Scientist: The target is a bacterial SUF system NifU family Fe-S cluster assembly protein. Its site mixes greasy helical side chains, cysteine-bearing loops and charges of both signs. How does an antibody Fv cover the nonpolar surface without leaving polar groups stranded?

The target sequence is: MSLEDLYRSVILDHYRSARNKGTIENPDFHAIGDNPACGDQLEVFISFSKDGTVGDVKWNGEGCAICCASSSIMTESVKEKSKQQIFELCEKVKRLIKGEPLDPSEKDDLGELVVLEGVSKFPVRVKCATLPWVSIEIALQGKKEASTE

The starting Fv is: VH: EVQLQESGPSLVKPSQTLSLTCSVTGDSIIWENWSWIRKFPGNKLEYMGYISFDGGTYYHPSLKSRISITRDTSKNQYYLQLNSVTTEDTATYYCASGSLAVWGAGTTVTVSS VL: DIVLTQSPATLSVTPGDSVSLSCRASQSVERKLHWYQQKSHESPRLLIKYASTRNSGIPSRFSGSGSGTDFTLSINSVETEDFGMYFCQQSYNNQRTFGGGTKLEIK

Predicted complex (target, then binder):
Amino acid sequence: MSLEDLYRSVILDHYRSARNKGTIENPDFHAIGDNPACGDQLEVFISFSKDGTVGDVKWNGEGCAICCASSSIMTESVKEKSKQQIFELCEKVKRLIKGEPLDPSEKDDLGELVVLEGVSKFPVRVKCATLPWVSIEIALQGKKEASTE
Amino acid sequence: EVQLQESGPSLVKPSQTLSLTCSVTGDSIIWENWSWIRKFPGNKLEYMGYISFDGGTYYHPSLKSRISITRDTSKNQYYLQLNSVTTEDTATYYCASGSLAVWGAGTTVTVSS
Amino acid sequence: DIVLTQSPATLSVTPGDSVSLSCRASQSVERKLHWYQQKSHESPRLLIKYASTRNSGIPSRFSGSGSGTDFTLSINSVETEDFGMYFCQQSYNNQRTFGGGTKLEIK
Repeated sequence: MSLEDLYRSVILDHYRSARNKGTIENPDFHAIGDNPACGDQLEVFISFSKDGTVGDVKWNGEGCAICCASSSIMTESVKEKSKQQIFELCEKVKRLIKGEPLDPSEKDDLGELVVLEGVSKFPVRVKCATLPWVSIEIALQGKKEASTE
Repeated sequence: EVQLQESGPSLVKPSQTLSLTCSVTGDSIIWENWSWIRKFPGNKLEYMGYISFDGGTYYHPSLKSRISITRDTSKNQYYLQLNSVTTEDTATYYCASGSLAVWGAGTTVTVSS
Repeated sequence: DIVLTQSPATLSVTPGDSVSLSCRASQSVERKLHWYQQKSHESPRLLIKYASTRNSGIPSRFSGSGSGTDFTLSINSVETEDFGMYFCQQSYNNQRTFGGGTKLEIK
């Protein structure tokens, strides 16, 4: 199985399952993410448990297959993480998606997320894939709007 | 930047099949839904349908007996076939991205004897 | 089926005027309503997405508002290049219905 076949398989799985799609009533943090290049738009919602880790996380919106799959992947990946762990994860994932170098220990930290490296050869789709990660970062900063710029 | 270009005949006879090609550059078609839209001579736009990134299709109910949208990922192209055309199918045909943010230039097709 | 009704059908204005175009949906489309401009011999151009978000490169004189069933496109101080057809379009369901259009023309 080629890396491209594995990448496509992961994207299809998450697109079809759309994990954590929905909304949260009165979330701790919320933002709307916009990708001006392709017209994608999504919402992210997150609430923390008393121990400072993610208690609930949801996304809603429309976009290309990569944007929707990345939103599903992101919301699964941030479960049970602290705010600081989410910022650290997002920084590594954004570098991976953009094709920027990660050392072997950083790739080990990402685990199965390394498959997202396949996006980097499609510049238009880099913005689609990064949108949910930028959106959750902006939400956690207390801001309402994010862009993949 | 993504660019779409329609190609195909400008004249088709009634009862024949209209076949159009959309060539996509600047992006791979495997990651997006791709649409066909037409504009009738009265400036009325009709969404005809799409092919999704996984090869599934949606067709407008009024067209579903006559329309087929397919793709060839190796050529980065997708296609419209409209069977049994009549003069009422005379229109400008557009291909567009799934979000309808990026459109081709359009190709005018006349259905006439 | 979702029907989008645009009004007025034709709007005649002088450059510099400010105008509002209406789009009504037969049922709620939430905020999944988009606006397009089409000038003669050109392809449609996305102006406003999701009721109120301007697309990249669209001048600030264009704005959109509304949700549910009633939507408005506003053009503040119409310029000569703004004359043409304007369409609303819904993405709430797969029909992706367009409205019948409003022609903006010079008075």

Colleague: Every structure and outcome here reflects how a prediction model sees the interface, with nothing measured in a lab. Numbering is sequential along each chain. Binder residues carry VH or VL, and bare residue names belong to the target. Each mutant is built on and compared with the baseline, the best design so far.

Scientist: What happens with VH F to V at position 53 and A to V at position 101?

Colleague: Predicted affinity is higher, and both mutations enter the baseline. VH V53 keeps the ring's packing against Y15 and A65 but gives up L12 and a backbone hydrogen bond to R8. VH V101 grazes the stretch from P36 to G39, where alanine reaches only C38, and VL Y50 gains contact with E62. Either valine could be responsible.

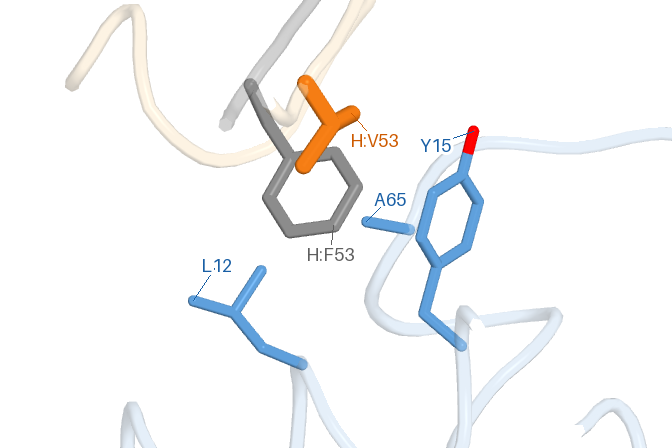
VH F to V at position 53 is shown near L12, Y15 and A65, with the old side chain gray, the new orange and target residues blue. Here and below, any dashes link polar atoms that lie close in one sampled model; the text counts only contacts that most of the models share.

Scientist: And VH S to N at position 28 with E to F at position 32?

Colleague: That mutant underperforms in silico. VH N28 loses serine's contact with F122, while VH F32 adds C38 and R125 to the existing C64 contact. The pose shifts, and VH S99 loses its hydrogen bond to the C38 backbone. Accommodating the ring may cost more than its packing returns.

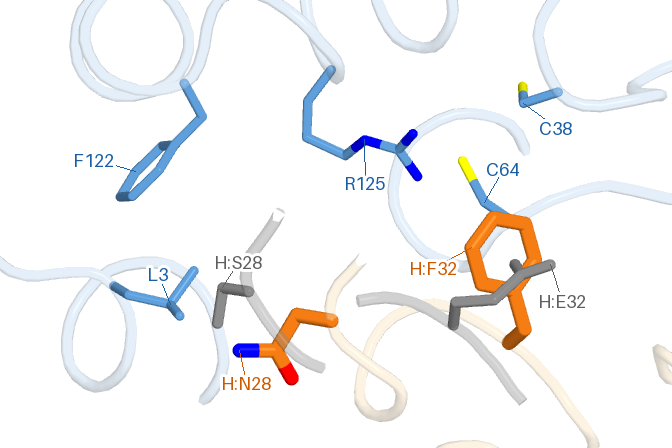
VH S to N at position 28 and E to F at position 32 appear with C38, C64, F122 and R125.

Scientist: How about VH G to Q at position 26 and D to S at position 27?

Colleague: Predicted affinity is lower. VH Q26 loses glycine's faint touch on V124, and VH S27 offers R125 a hydrogen bond in place of a salt bridge. A neutral hydroxyl is probably a poorer partner for arginine, though VL contacts with E62 also disappear.

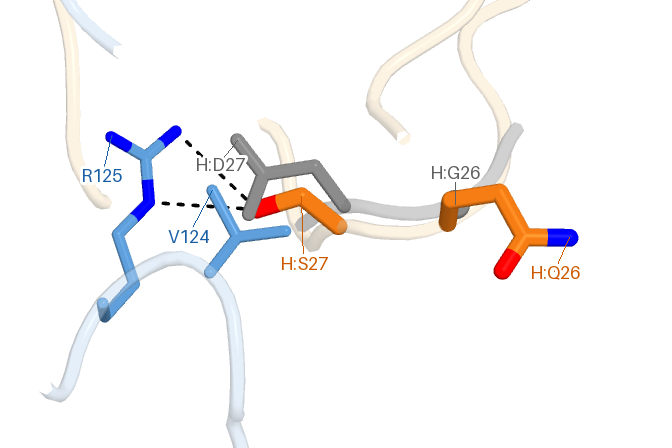
VH G to Q at position 26 and D to S at position 27 appear with V124 and R125.

Scientist: What about VH D to E at position 27 and W to Y at position 31, plus VL N to D at position 55?

Colleague: It underperforms by a wide margin in silico. In the baseline, VH D27 pairs with R125 and VH W31 nestles among Y7, I11, I66 and F122. The mutant cannot be placed reliably, so there are no new contacts to explain the drop.

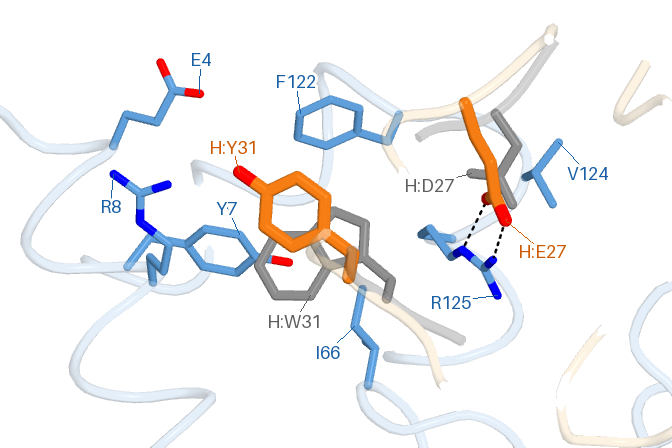
VH D to E at position 27 and W to Y at position 31 appear with Y7, I66, F122 and R125.

Scientist: Suppose we take VH E to D at position 32 and VL N to Q at position 55?

Colleague: This pair outperforms in silico and is carried forward. VH D32 keeps C64 and makes a salt bridge to R125 that the baseline's glutamate lacks. VL Q55 packs against P36 and hydrogen bonds to its backbone, where asparagine only brushes it. A shorter acid and a longer amide may each position the same chemistry better.

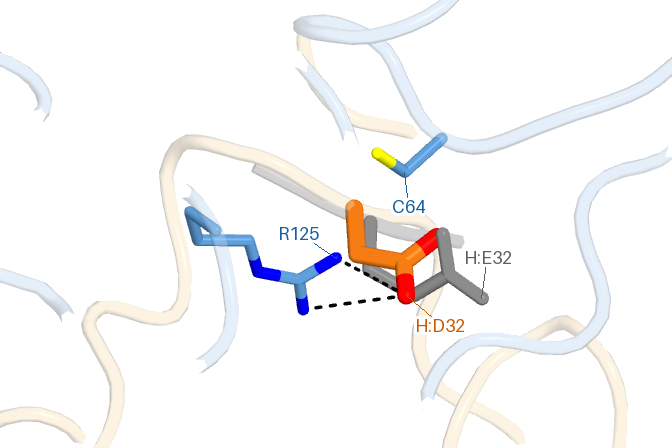
VH E to D at position 32 is shown with C64 and R125.

Scientist: What of VH S to I at position 99 and V to A at position 101?

Colleague: Predicted affinity falls. VH I99 rests against G39 but has no hydroxyl to keep serine's bond to the C38 backbone. VH A101 also skims less of that loop than valine does. Both changes plausibly loosen CDR-H3's hold.

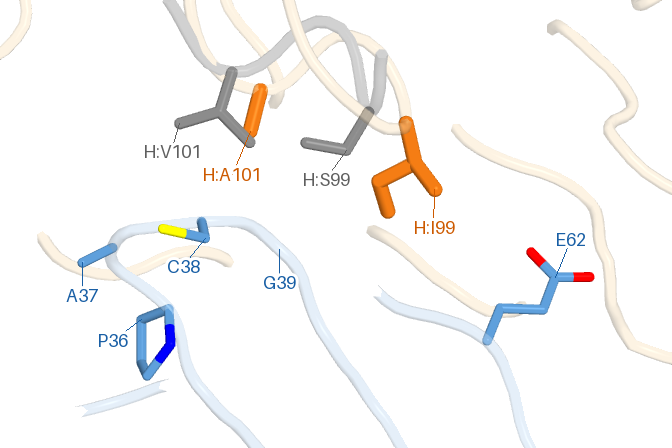
VH S to I at position 99 and V to A at position 101 appear with P36 through G39.

Scientist: And VH W to F at position 31 and G to E at position 55, with VL Y to W at position 50?

Colleague: Predicted affinity rises, so all three join the baseline. VH F31 trades Y7 and R8 for L6 and V119 and adds a backbone hydrogen bond with I66, suggesting that the smaller ring seats better in this nonpolar pocket. Its neighbour VH I30 now meets L3, Y7 and I11. VL W50 keeps Q41, adds packing against E62 and bonds to the G39 backbone. VH E55, like the glycine, has no stable contact. The credit cannot be divided among them.

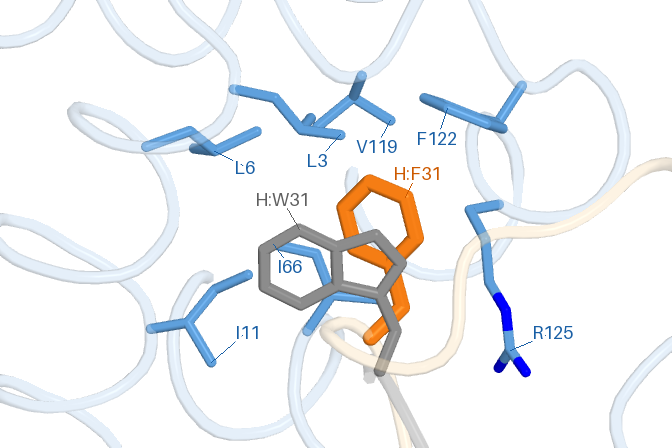
VH W to F at position 31 is shown among L6, I11, I66, V119 and F122.

Scientist: How do VH D to W at position 27 and D to S at position 32 fare?

Colleague: Predicted affinity is far lower. Both aspartates form salt bridges with R125 in the baseline, and the mutant has no dependable pose. Losing that charge pairing is a likely cause, although tryptophan's bulk could contribute.

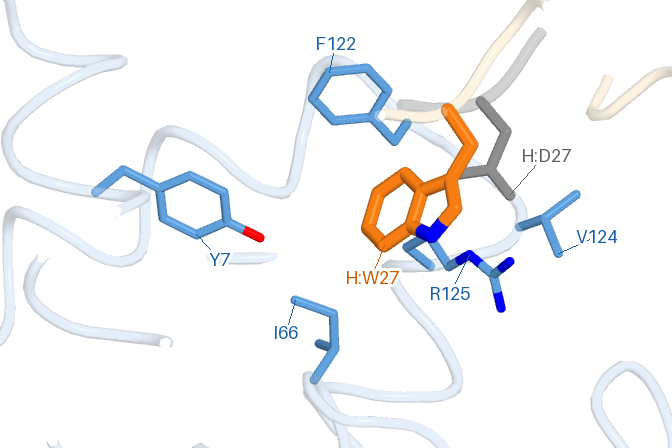
VH D to W at position 27 is shown with F122, V124 and R125.

Scientist: What about VH F to Y at position 31 and D to E at position 32?

Colleague: The mutant underperforms sharply in silico. VH Y31 picks up Y7 but loses L6, I11, V119 and the backbone bonds. VH E32 bonds to the A65 backbone and drops the R125 salt bridge. The pocket may resist a hydroxyl, and the longer acid may misplace its charge.

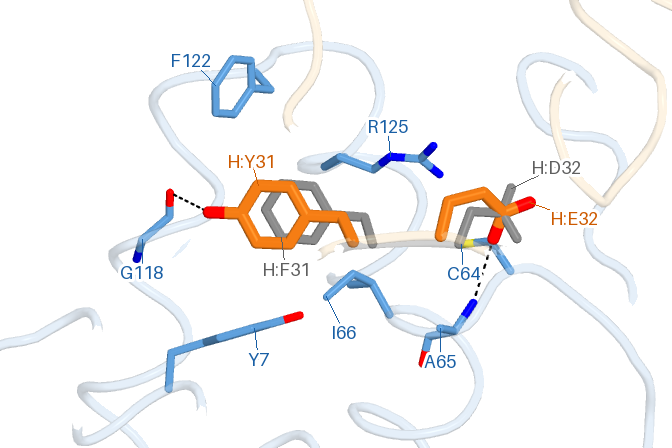
VH F to Y at position 31 and D to E at position 32 appear with Y7, A65, I66 and R125.

Scientist: And VH V to F at position 53 with VL W to Y at position 50?

Colleague: Predicted affinity is much lower. VH F53 adds L12, while VL Y50 exchanges the G39 bond and E62 packing for a hydrogen bond to E62. Elsewhere, VH F31 loses V119, and VL S56 loses its bonds to A37 and E149. The local changes hardly explain so large a drop, so these distant losses may matter.

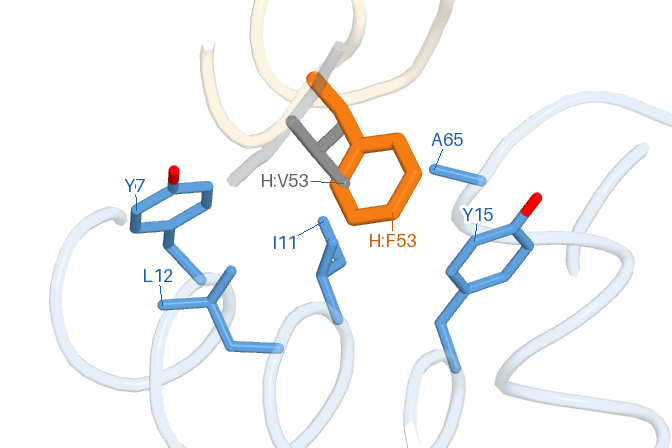
VH V to F at position 53 is shown with I11, L12, Y15 and A65.

Scientist: What follows from VH F to E at position 31, plus VL R to F at position 54 and Q to R at position 55?

Colleague: It underperforms heavily in silico. VH E31 bonds to Y7 but retains only I66 and R125 of the ring's packing partners. A carboxylate is costly to strip of water, so it probably suits this pocket poorly. VL F54 loses a faint touch on P36, and VL R55 merely grazes that proline where glutamine packs against it.

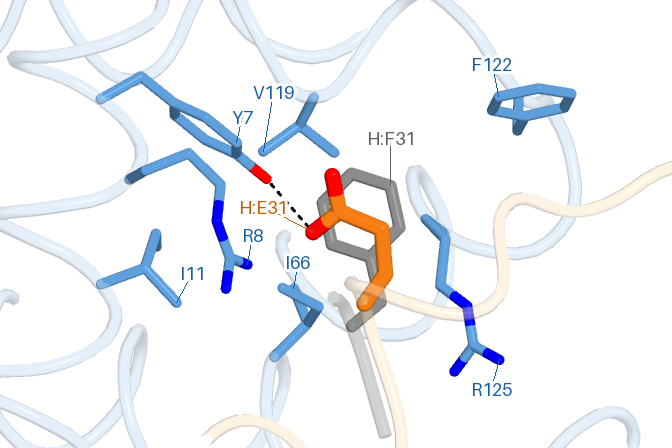
VH F to E at position 31 is shown with Y7, I66, V119 and R125.

Scientist: How about VH S to V at position 28, with VL W to Y at position 50 and S to V at position 56?

Colleague: Predicted affinity is lower. VH V28 touches F122 just as serine does. VL Y50 again forfeits the G39 bond, and VL V56 replaces hydrogen bonds to A37 and E149 with packing against P36 and E149. This edge of the site seems to prefer hydrogen bond donors.

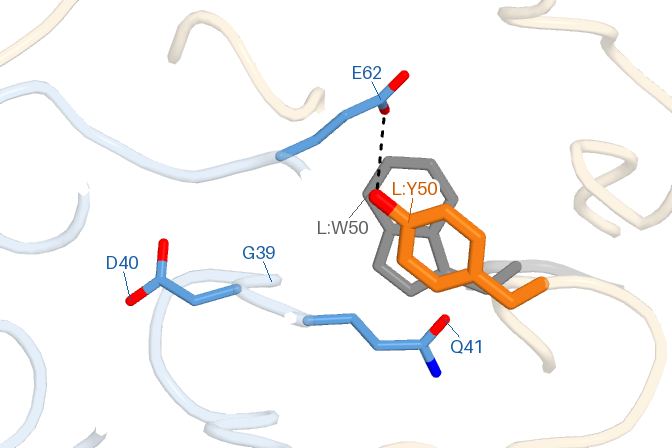
VL W to Y at position 50 is shown with G39, Q41 and E62.

Scientist: And VH G to S at position 26, D to M at position 27 and V to A at position 101?

Colleague: Predicted affinity drops steeply. No trustworthy pose emerges, so only the old contacts offer clues. Methionine cannot replace the salt bridge from VH D27 to R125, and alanine has less surface than VH V101 to lay against C38. Either loss could matter.

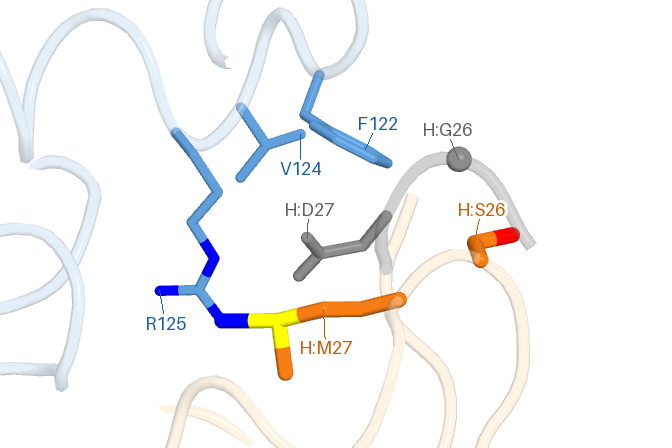
VH G to S at position 26 and D to M at position 27 appear with F122, V124 and R125.

Scientist: What about VH S to R at position 28 and I to V at position 30, with VL S to Y at position 56?

Colleague: In silico, it underperforms the baseline. VH R28 keeps F122 and adds L3, but the shorter VH V30 holds only Y7, losing L3 and I11. VL Y56 loses serine's hydrogen bonds and scarcely reaches the target. Those losses plausibly outweigh the gain.

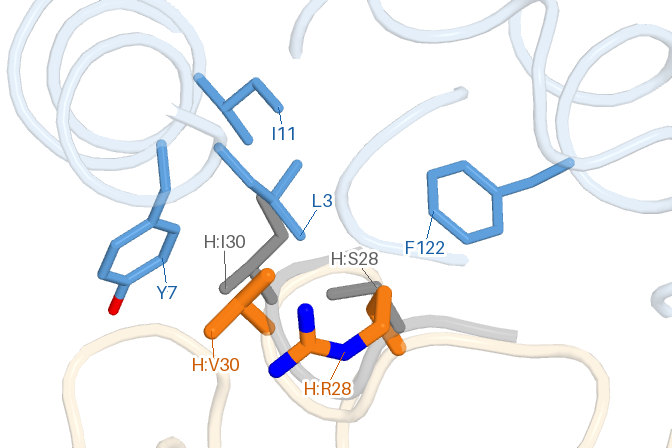
VH S to R at position 28 and I to V at position 30 appear with L3, Y7, I11 and F122.

Scientist: How does VH V to I at position 101 do with VL T to D at position 53?

Colleague: Predicted affinity is essentially unchanged, and the baseline stays. VH I101 lies against C38 as valine does. VL D53 puts a negative charge near D34, which threonine only brushes, and the VL bonds to G39 and A37 vanish. The contacts do not explain why this costs so little.

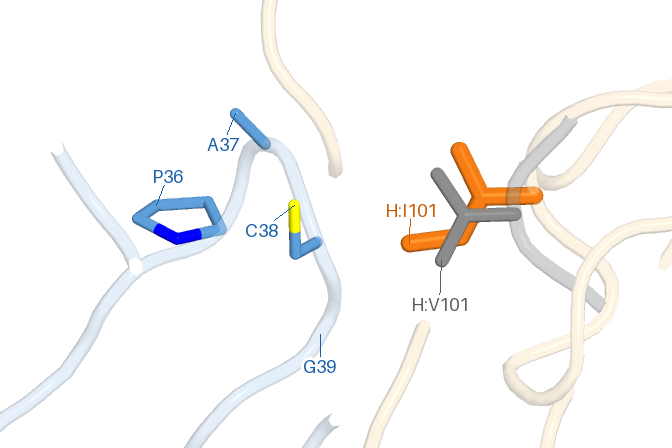
VH V to I at position 101 is shown with P36 through G39.

Scientist: And VH G to L at position 26 and I to F at position 30, plus VL R to P at position 54?

Colleague: Predicted affinity comes out lower. VH L26 still only skims V124, and VL P54 loses a slight contact with P36. VH F30 keeps I11 but swaps L3 and Y7 for R8 and L12, while VH F31 loses L6, I11 and V119. The added ring may pull its neighbour partly out of the pocket.

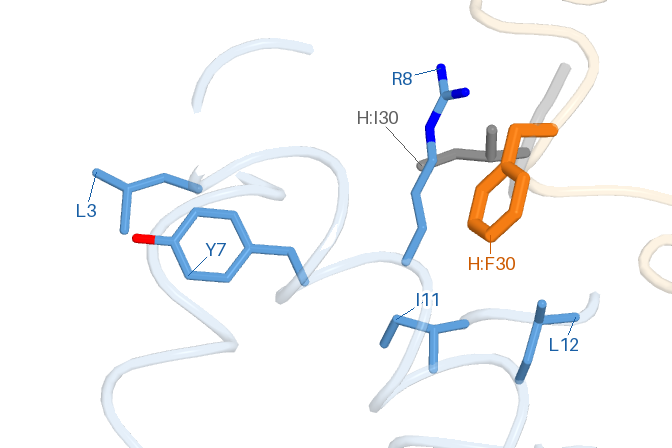
VH I to F at position 30 is shown with L3, Y7, R8, I11 and L12.

Scientist: Which design is best overall?

Colleague: It is the baseline carrying VH F31, VH D32, VH V53, VH E55, VH V101, VL W50 and VL Q55. It far outperforms the start in silico, and its interface is predicted with confidence.

Its sequence is: VH: EVQLQESGPSLVKPSQTLSLTCSVTGDSIIFDNWSWIRKFPGNKLEYMGYISVDEGTYYHPSLKSRISITRDTSKNQYYLQLNSVTTEDTATYYCASGSLVVWGAGTTVTVSS VL: DIVLTQSPATLSVTPGDSVSLSCRASQSVERKLHWYQQKSHESPRLLIKWASTRQSGIPSRFSGSGSGTDFTLSINSVETEDFGMYFCQQSYNNQRTFGGGTKLEIK

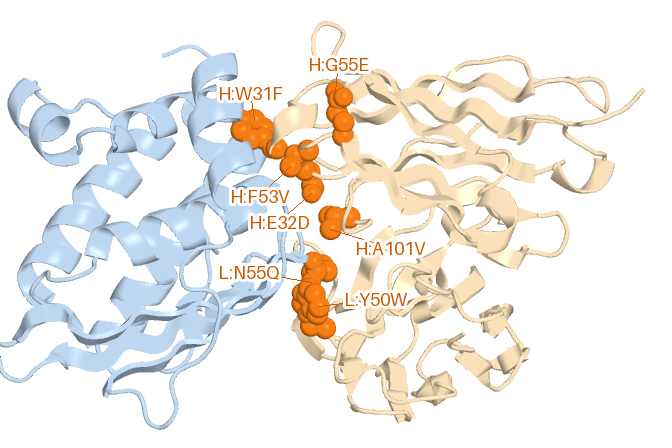
The final complex shows the target in pale blue and the binder in pale orange, with side chains that differ from the start as orange spheres.

Scientist: So what does this target want from a binder?

Colleague: The mutations come in groups, so each preference is an inference. The predictions favor a CDR-H1 that combines nonpolar fit with charge pairing: VH F31 in the pocket lined by L6, I11, I66, V119 and F122, VH I30 along the adjoining helix, and the short acids VH D27 and VH D32 on R125. They also favor compact, branched side chains, with VH V53 against Y15 and A65 and valine or perhaps isoleucine at VH position 101 beside C38.

Along P36 to G39, they favor backbone hydrogen bonds from VH S99, VL W50 and VL S56, with VL Q55 against the proline. They disfavor removing the acids around R125, putting a hydroxyl or charge at VH position 31, resizing VH I30, and replacing those bonding serines with bulkier side chains.